User: The target is a coagulation factor 5/8 type domain-containing protein from Actinomycetes.

Target sequence: MDQPIQVNRAGTVVLGLGYATLIPDNGVTALKVADVDGVRLAGFLIDAGPVNSATLLEVGPRGASTDHSANPTTVQDVFVRIGGAGAGKATTSMVINSRHTIVDHTWIWRADHGTGVGWDTNRADYGIVVNGDDVLATGLFVEHFNKYDVQWYGQRGRTIFFQNEKAYDAPNQAAIQNGSVKGYAAYKVGDAVTTHEGWGLGSYCYYNVNPSIVQHHGFSAPNTPGVKFHDLLVVSLGGQGQYERVINETGAPTSGTSTIPSTVVSYP

Starting minibinder: RIYSNIVDTPYGRIIQIFEDDGKRFSAFYYYDDDDGDYARLTARYRDDDDSTFVRLDRYRGRWYLRSRLRFR

Modelled complex:
Amino acid sequence: MDQPIQVNRAGTVVLGLGYATLIPDNGVTALKVADVDGVRLAGFLIDAGPVNSATLLEVGPRGASTDHSANPTTVQDVFVRIGGAGAGKATTSMVINSRHTIVDHTWIWRADHGTGVGWDTNRADYGIVVNGDDVLATGLFVEHFNKYDVQWYGQRGRTIFFQNEKAYDAPNQAAIQNGSVKGYAAYKVGDAVTTHEGWGLGSYCYYNVNPSIVQHHGFSAPNTPGVKFHDLLVVSLGGQGQYERVINETGAPTSGTSTIPSTVVSYP
Amino acid sequence: RIYSNIVDTPYGRIIQIFEDDGKRFSAFYYYDDDDGDYARLTARYRDDDDSTFVRLDRYRGRWYLRSRLRFR
């Protein structure tokens, strides 16, 4: 497809029967949703094309401010794949700008195996970026991005169940260096966020190309009473890389070949 | 070994299960006991680089396979 699919009418349903695949061949965005009520996206796959897309899926334009609480747009059983089935690149897979959007049962994945896979081959820096307020994510799987998997900048966000793996194929420590910080968090809440709540969030590392890589933390968030997490964990699979902390400067490191999770029951 | 973490939330129960040998199963189970009308199981299973994603919905006492996707 050489032009984005535009969803401009409230209540529009886009249903992919049998996981129909959208492939942007020209580096276009696959699908853009206007800042309207009650759009239902469901049951389809987006494969990145060989030309880098800046964004694969956009829900609402930047600056979207409409209150959709009475009839929010939903994204359910929508999957993103970058590489693995063929050549693919995308800077950011999904951007949520519309308020009250519900993201449910999504896997946003930079492929770790298959065709066209490598640190710079299927390059994808960012998984999902949430700019809209009041967004709810349930059953959120975001994995293998070169930098942040989740970046959350909207207020009053909620995540119920997050599964993550950091990219396996980072070649060395410098490749994931984030200024003075070792690695990019799997899930980052932005510094301006004052209200956020997460339940059951996990991040796994398996740096099998260079097992000496260290990830400073799995999770990053403002340390303020309105930004709360329940049951965070990080795991080193077989000692292939390590986490030093779970969230910010909190939580015990992973160590040795142990796959016992390092957990934080409540943060702050 | 098999490890589990169970998290009760206002919206349902999260069950995370994984093994030392890199096999993983992660699930979110949501239910509404008051009505009994619906519940949900979202799960990912990974074995030998294959990933299988399933979503099961419960409606009027029956479970329906609503989505199944396998990546190889």

Reply: All structures and effects on binding here are computed by a model rather than measured.

User: What is the expected affinity change for the first trial, R68L?

Reply: None to speak of. Binder position 68, on strand 6, only grazes target Y19 as either arginine or leucine, so it probably contributes little directly. Elsewhere, binder F25 and A27 gain packing, while binder R24 loses its salt bridge to target E165. The starting design remains the current lead.

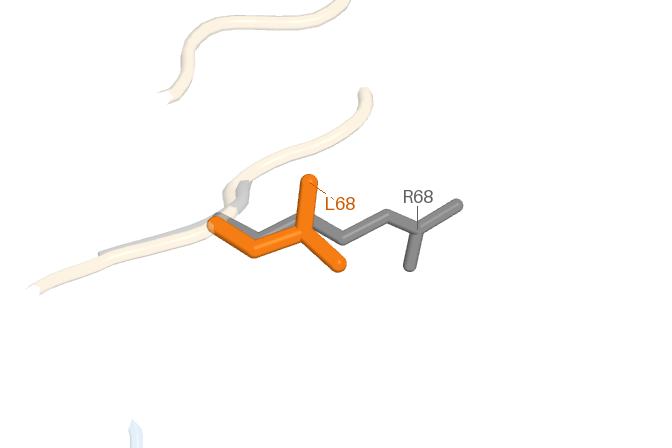
R68L is shown with the old side chain in gray and the new one in orange; target residues, blue in these close-ups, are too distant to be drawn here. Each close-up shows one of several predicted models, with close polar atoms joined by dashes; some don't hold up in repeat predictions, and the text doesn't count them.

User: Does R24P make the binder stick better in the model?

Reply: No, predicted binding stays roughly where it was. On strand 3, R24 forms a salt bridge with target E165, hydrogen-bonds to Y168 and packs against Y204. Proline keeps only the Y204 contact, which suggests that the polar links are dispensable here. The replacement is not kept.

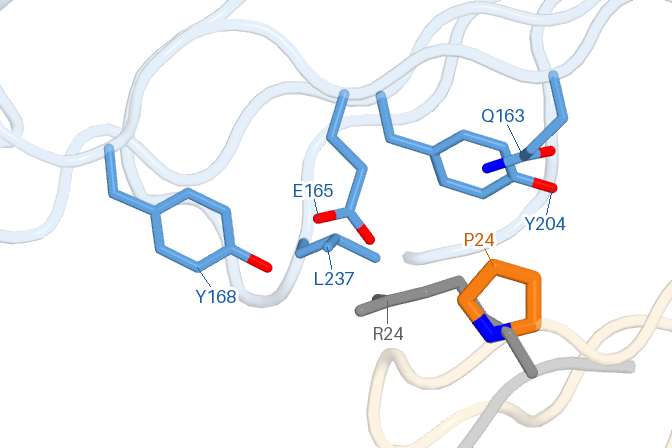
R24P is shown with target Q163, E165, Y168, Y204 and L237.

User: What happens to predicted binding if we go with I14L?

Reply: It gets weaker, so the current lead stands. The isoleucine on strand 2 lies against target I160, F161 and W199. Leucine keeps F161 and reaches G200 but leaves I160 and W199. The two side chains are similar in size and hydrophobicity, and the shift in contacts may not be what causes the drop.

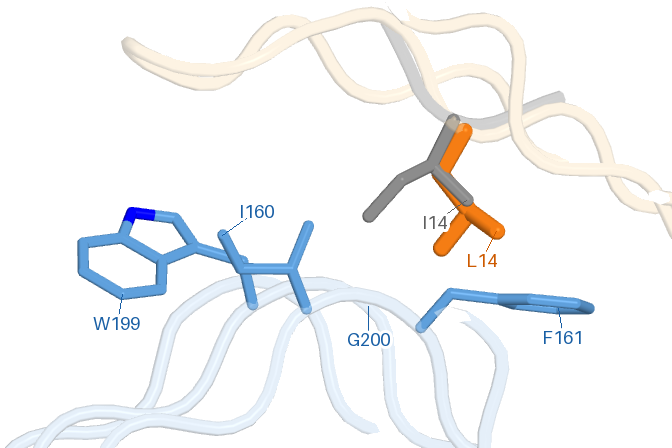
I14L is shown with target I160, F161, W199 and G200.

User: How is affinity expected to change with R46I?

Reply: It decreases. From strand 4, R46 forms salt bridges with target D112 and E165, whereas isoleucine merely brushes Q163 and E165. Nearby, binder D49 loses its backbone hydrogen bond to target H113, and binder S51 comes off target W107. This acidic patch seems to call for a long, positive side chain, and R46 stays.

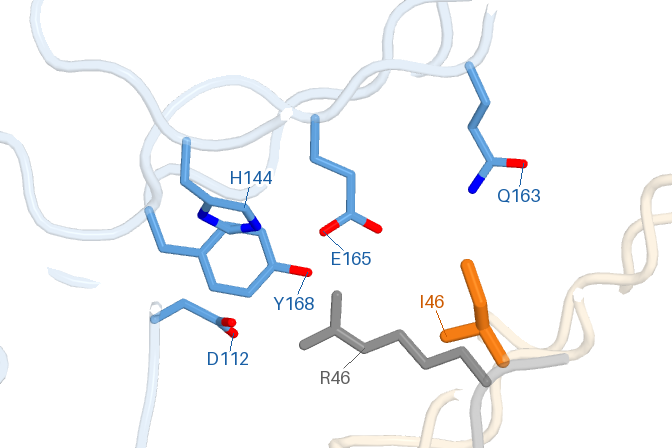
R46I is shown with target D112, H144, Q163, E165 and Y168.

User: Is L69K predicted to make the binder hold on more tightly?

Reply: Yes, it improves predicted binding, and this variant becomes the current lead. On strand 6, leucine and lysine both rest against target Y19 and F79. Lysine's hydrocarbon stem can lie along aromatic rings while its charged tip stays in water. Binder F18 also picks up target T259, but the contacts offer no clear reason for the gain.

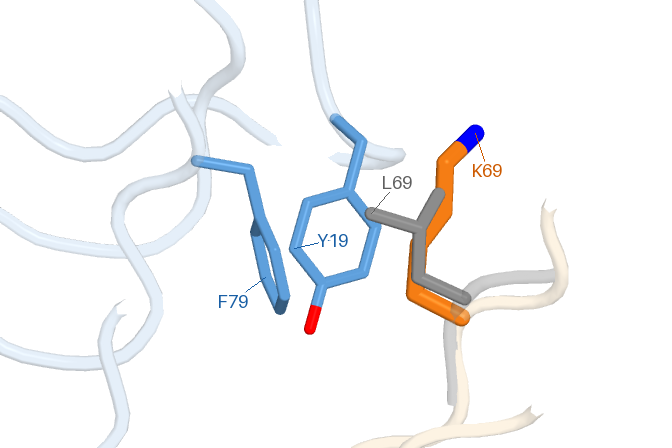
L69K is shown with target Y19 and F79.

User: What does Y3W do to modelled binding?

Reply: Nothing really; it is roughly unchanged. The tyrosine on strand 1 covers target T259, I260 and P261. Tryptophan keeps P261 and trades the others for L233, while binder N5 and F18 give up their contacts with L233 and P261, respectively. The larger ring appears to redistribute packing without adding to it. Y3 is retained.

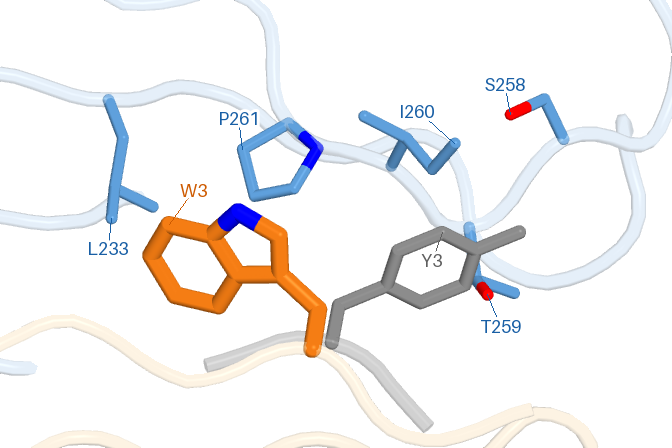
Y3W is shown with target L233, S258, T259, I260 and P261.

User: What affinity change is expected for E19K?

Reply: None of note. Binder E19, on strand 2, hardly reaches target T259, and lysine makes no consistent contact with the target. With no charged partner there, reversing the charge probably has little to act on. The current lead is unchanged.

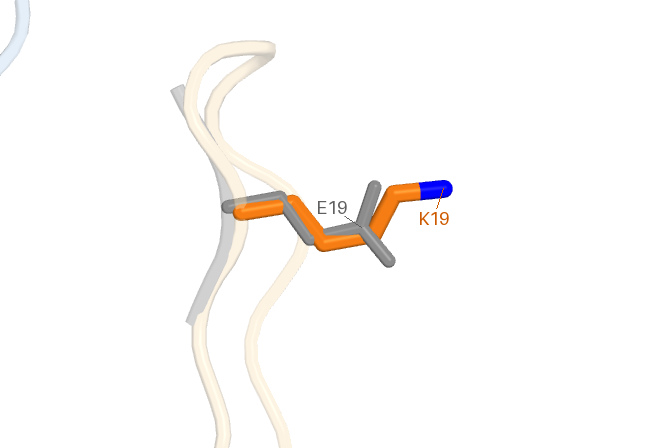
E19K is shown with no target residue near enough to be drawn.

User: Does F53R strengthen binding in the prediction?

Reply: No, it makes predicted binding much worse and is discarded. F53, on strand 5, nestles among target F79, W107 and F141. Arginine still touches W107 and F141 and adds a salt bridge to E143, but it loses F79. The likely lesson is that this aromatic cluster needs a hydrophobic ring, and a new ion pair cannot repay the cost of putting a charge there.

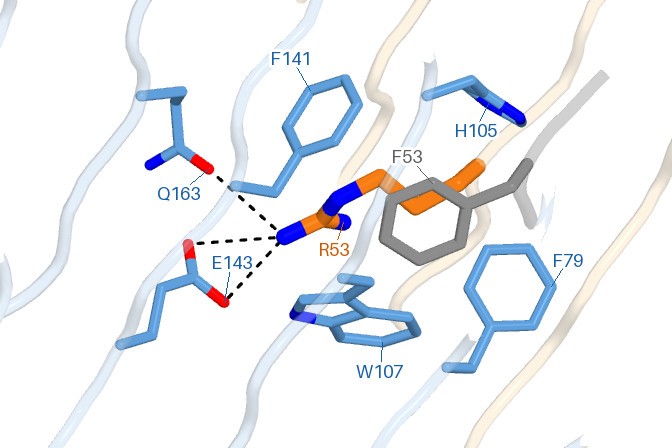
F53R is shown with target F79, H105, W107, F141, E143 and Q163.

User: What happens to computed binding with T42M?

Reply: It stays about level. The threonine on strand 4 sits against target H105, and the longer methionine keeps that contact while extending to T138. There seems to be room for a bigger side chain, but little reward for filling it. The current lead keeps T42.

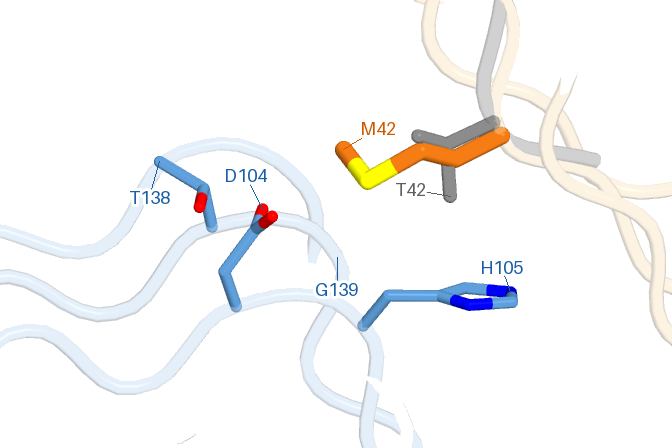
T42M is shown with target D104, H105, T138 and G139.

User: What is the expected effect of S26D on affinity?

Reply: Next to none. On strand 3, serine touches target F161, and aspartate adds F141 and Q163. Binder Q16 also gains a hydrogen bond to target Q163. The extra contact may be offset by the cost of placing a carboxylate beside aromatic rings. S26 remains.

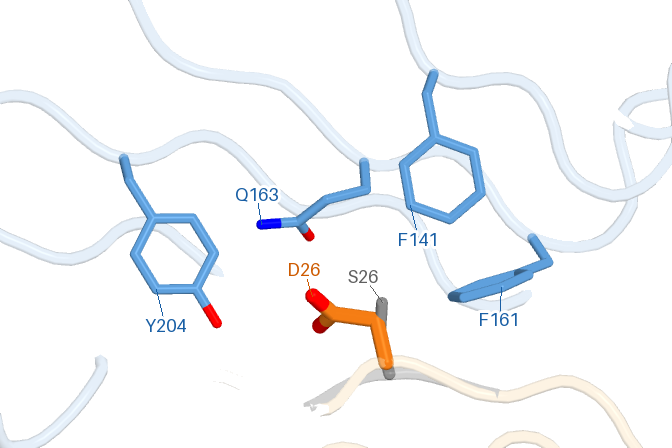
S26D is shown with target F141, F161, Q163 and Y204.

User: Does D49E/F53R help the binder stick in the model?

Reply: No, predicted binding is far worse, and neither replacement is kept. In the current lead, loop residue D49 touches target H113 and lies near the like-charged D112, while F53 fills the aromatic cluster. The variant cannot be placed reliably on the target, so its contacts are unknown. F53R alone already causes a large drop and could account for this one, leaving the effect of D49E unclear.

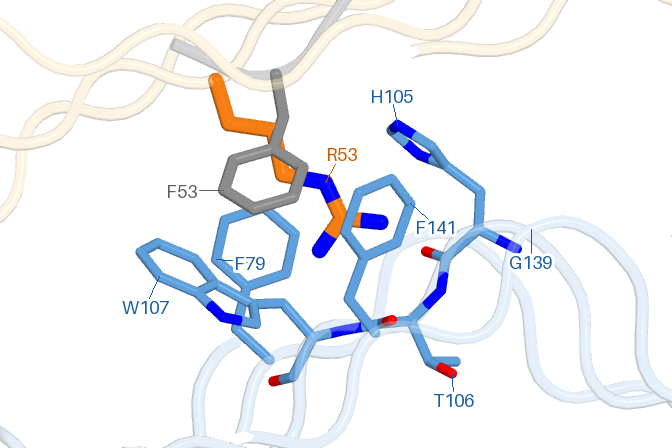
The F53R replacement is shown with target F79, H105, T106, W107, G139 and F141.

User: What happens to predicted binding if we take F71I/R72N?

Reply: It weakens, and the current lead stands. F71, on strand 6, packs against target L45, F79, W107 and W109; isoleucine keeps the aromatic partners but misses L45. At the binder's terminal position 72, the backbone hydrogen bond moves from target H113 to R81. Poorer hydrophobic filling or the shifted terminus could be responsible, and this trial cannot separate them.

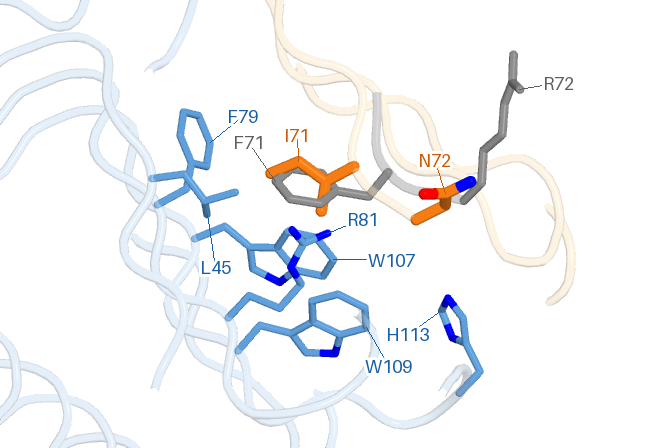
F71I/R72N is shown with target L45, F79, R81, W107, W109 and H113.

User: What is the expected affinity change for E19D/R68L?

Reply: An increase, so both replacements join L69K in the current lead. Before and after, binder position 19 only skims target T259, and position 68 only skims target Y19. The new contacts lie elsewhere: binder R55 forms a salt bridge with target D104, and binder S67 packs against target Y19. The benefit may therefore be indirect. R68L alone makes no clear difference in the starting design, but E19D has not been tried alone, so neither can take the credit.

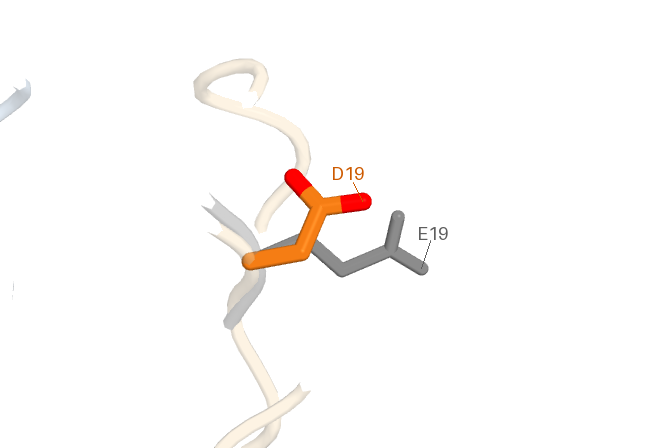
E19D is shown with no target residue close enough to appear.

User: Is R24F predicted to bind the target better?

Reply: No, it makes predicted binding worse, so R24 stays. Phenylalanine touches target Q163 but gives up arginine's links to E165, Y168 and Y204. Proline also loses the polar links, without a penalty, yet it stays against Y204. That points to lost Y204 packing or an awkward fit of the bulky ring, more than to the missing charge.

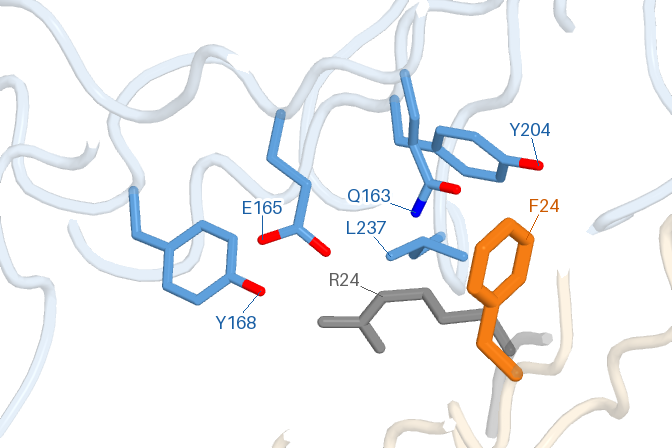
R24F is shown with target Q163, E165, Y168, Y204 and L237.

User: What does R44I do to computed binding?

Reply: It gets weaker, and the replacement is dropped. On strand 4, R44 lies along target F141 and forms a salt bridge with E143. Isoleucine keeps F141 and touches Q163 but cannot pair with the acid. Binder R46 takes up target E143, apparently without making good the loss. Arginine probably suits this spot because it offers both a stem for packing and a positive tip.

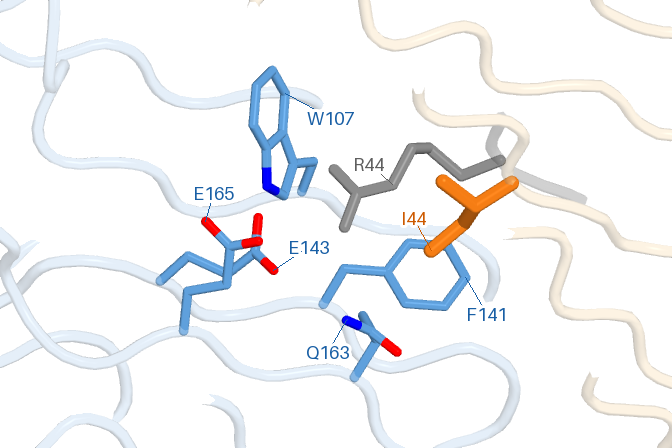
R44I is shown with target W107, F141, E143, Q163 and E165.

User: What affinity change is expected from S26H?

Reply: None to speak of. Here serine touches target F161 and hydrogen-bonds to Q163. Histidine packs against F161, Q163 and Y204 and hydrogen-bonds to Y204 instead, while binder R24 loses its bond to target Y168. As with aspartate, a broader footprint brings no clear gain, so the position looks tolerant. The current lead keeps serine.

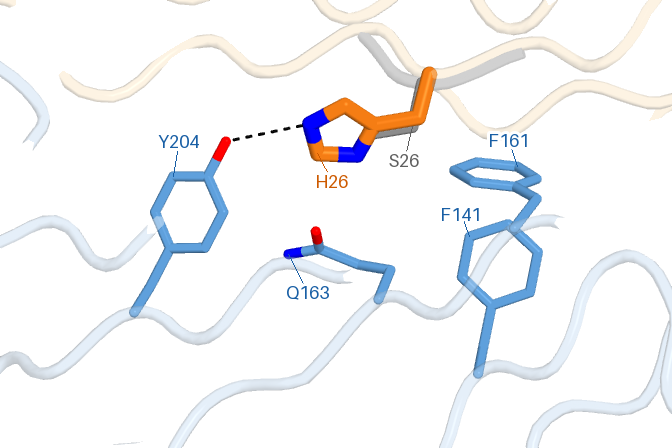
S26H is shown with target F141, F161, Q163 and Y204.

User: Does F71D make the binder stick better in the prediction?

Reply: No, predicted binding is worse, and F71 stays. In the current lead, its ring contacts target L45, F79 and W107. Aspartate touches W107 and W109, forms a salt bridge with R81 and hydrogen-bonds to H113, but it leaves L45 and F79. Binder K69 also ends up near the like-charged target R81. Polar bonds seem a poor substitute for the ring's hydrophobic packing, which fits the F71I/R72N result too.

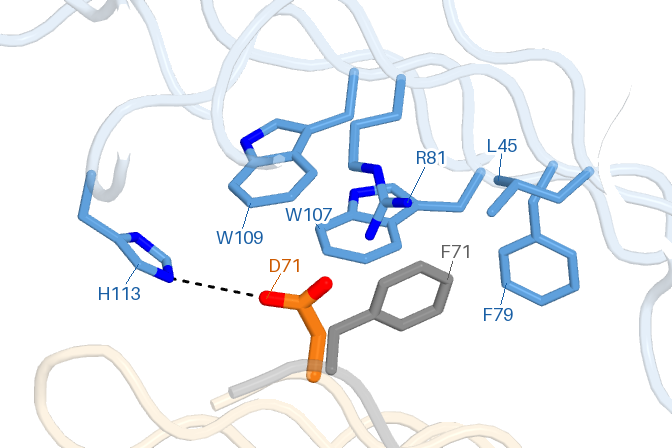
F71D is shown with target L45, F79, R81, W107, W109 and H113.

User: What happens to predicted binding if we go with I14K?

Reply: It improves, and this variant becomes the current lead. Isoleucine here contacts target F161 and W199, whereas lysine contacts F161 and G200. Elsewhere, binder Q16 and S26 gain contacts with target Q163, binder R24 reaches target L237, and binder P10 leaves target W199. Leucine touches the same residues as lysine yet fares worse in the starting design, so the direct contacts do not explain the gain. Lysine's flexibility or charge may help the neighboring strands settle, but that is only an inference.

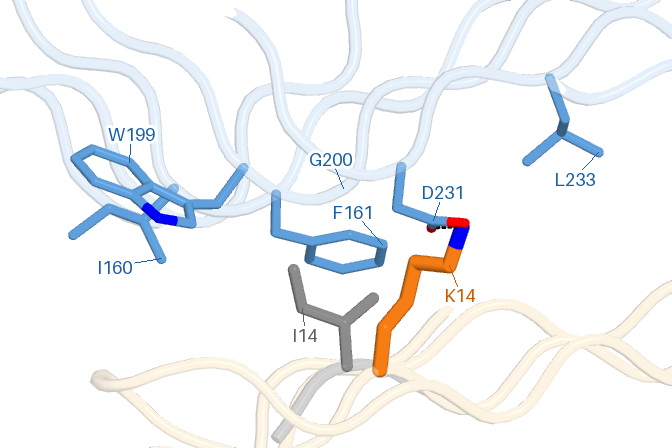
I14K is shown with target I160, F161, W199, G200, D231 and L233.

User: Which design comes out best overall?

Reply: The one carrying I14K/E19D/R68L/L69K. It is predicted to bind far better than the starting design, and its interface is modelled with confidence.

Final sequence: RIYSNIVDTPYGRKIQIFDDDGKRFSAFYYYDDDDGDYARLTARYRDDDDSTFVRLDRYRGRWYLRSLKRFR

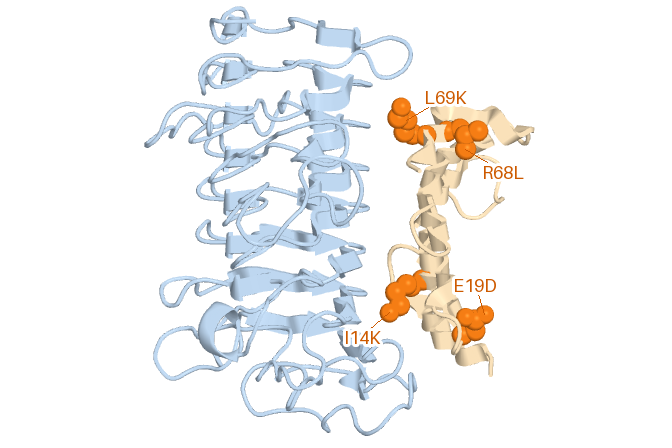
The whole final complex is shown with the target in pale blue, the binder in pale orange and the side chains that differ from the start as orange spheres.

User: What does this target want from a binder?

Reply: The predictions favor a sheet that matches aromatic patches with rings and acidic patches with positive charge. Binder F53 matters most among the positions tried, sitting against target F79, W107 and F141, with F71 beside it on F79 and W107. Binder R44 and R46 supply long, positive side chains for target E143, D112 and E165.

Lysine is favored at binder position 14, beside target F161, and at 69, beside target Y19 and F79, though the reasons are uncertain. D19 and L68 are supported only as a pair. Binder position 24 accepts arginine or proline, both of which reach target Y204, while positions 3, 26 and 42 tolerate the larger side chains tried without benefiting.

The predictions argue against trading the binder's rings at 53 and 71 for charged residues, even when a salt bridge results. They also disfavor isoleucine in place of R44 or R46, phenylalanine at 24 and leucine at 14.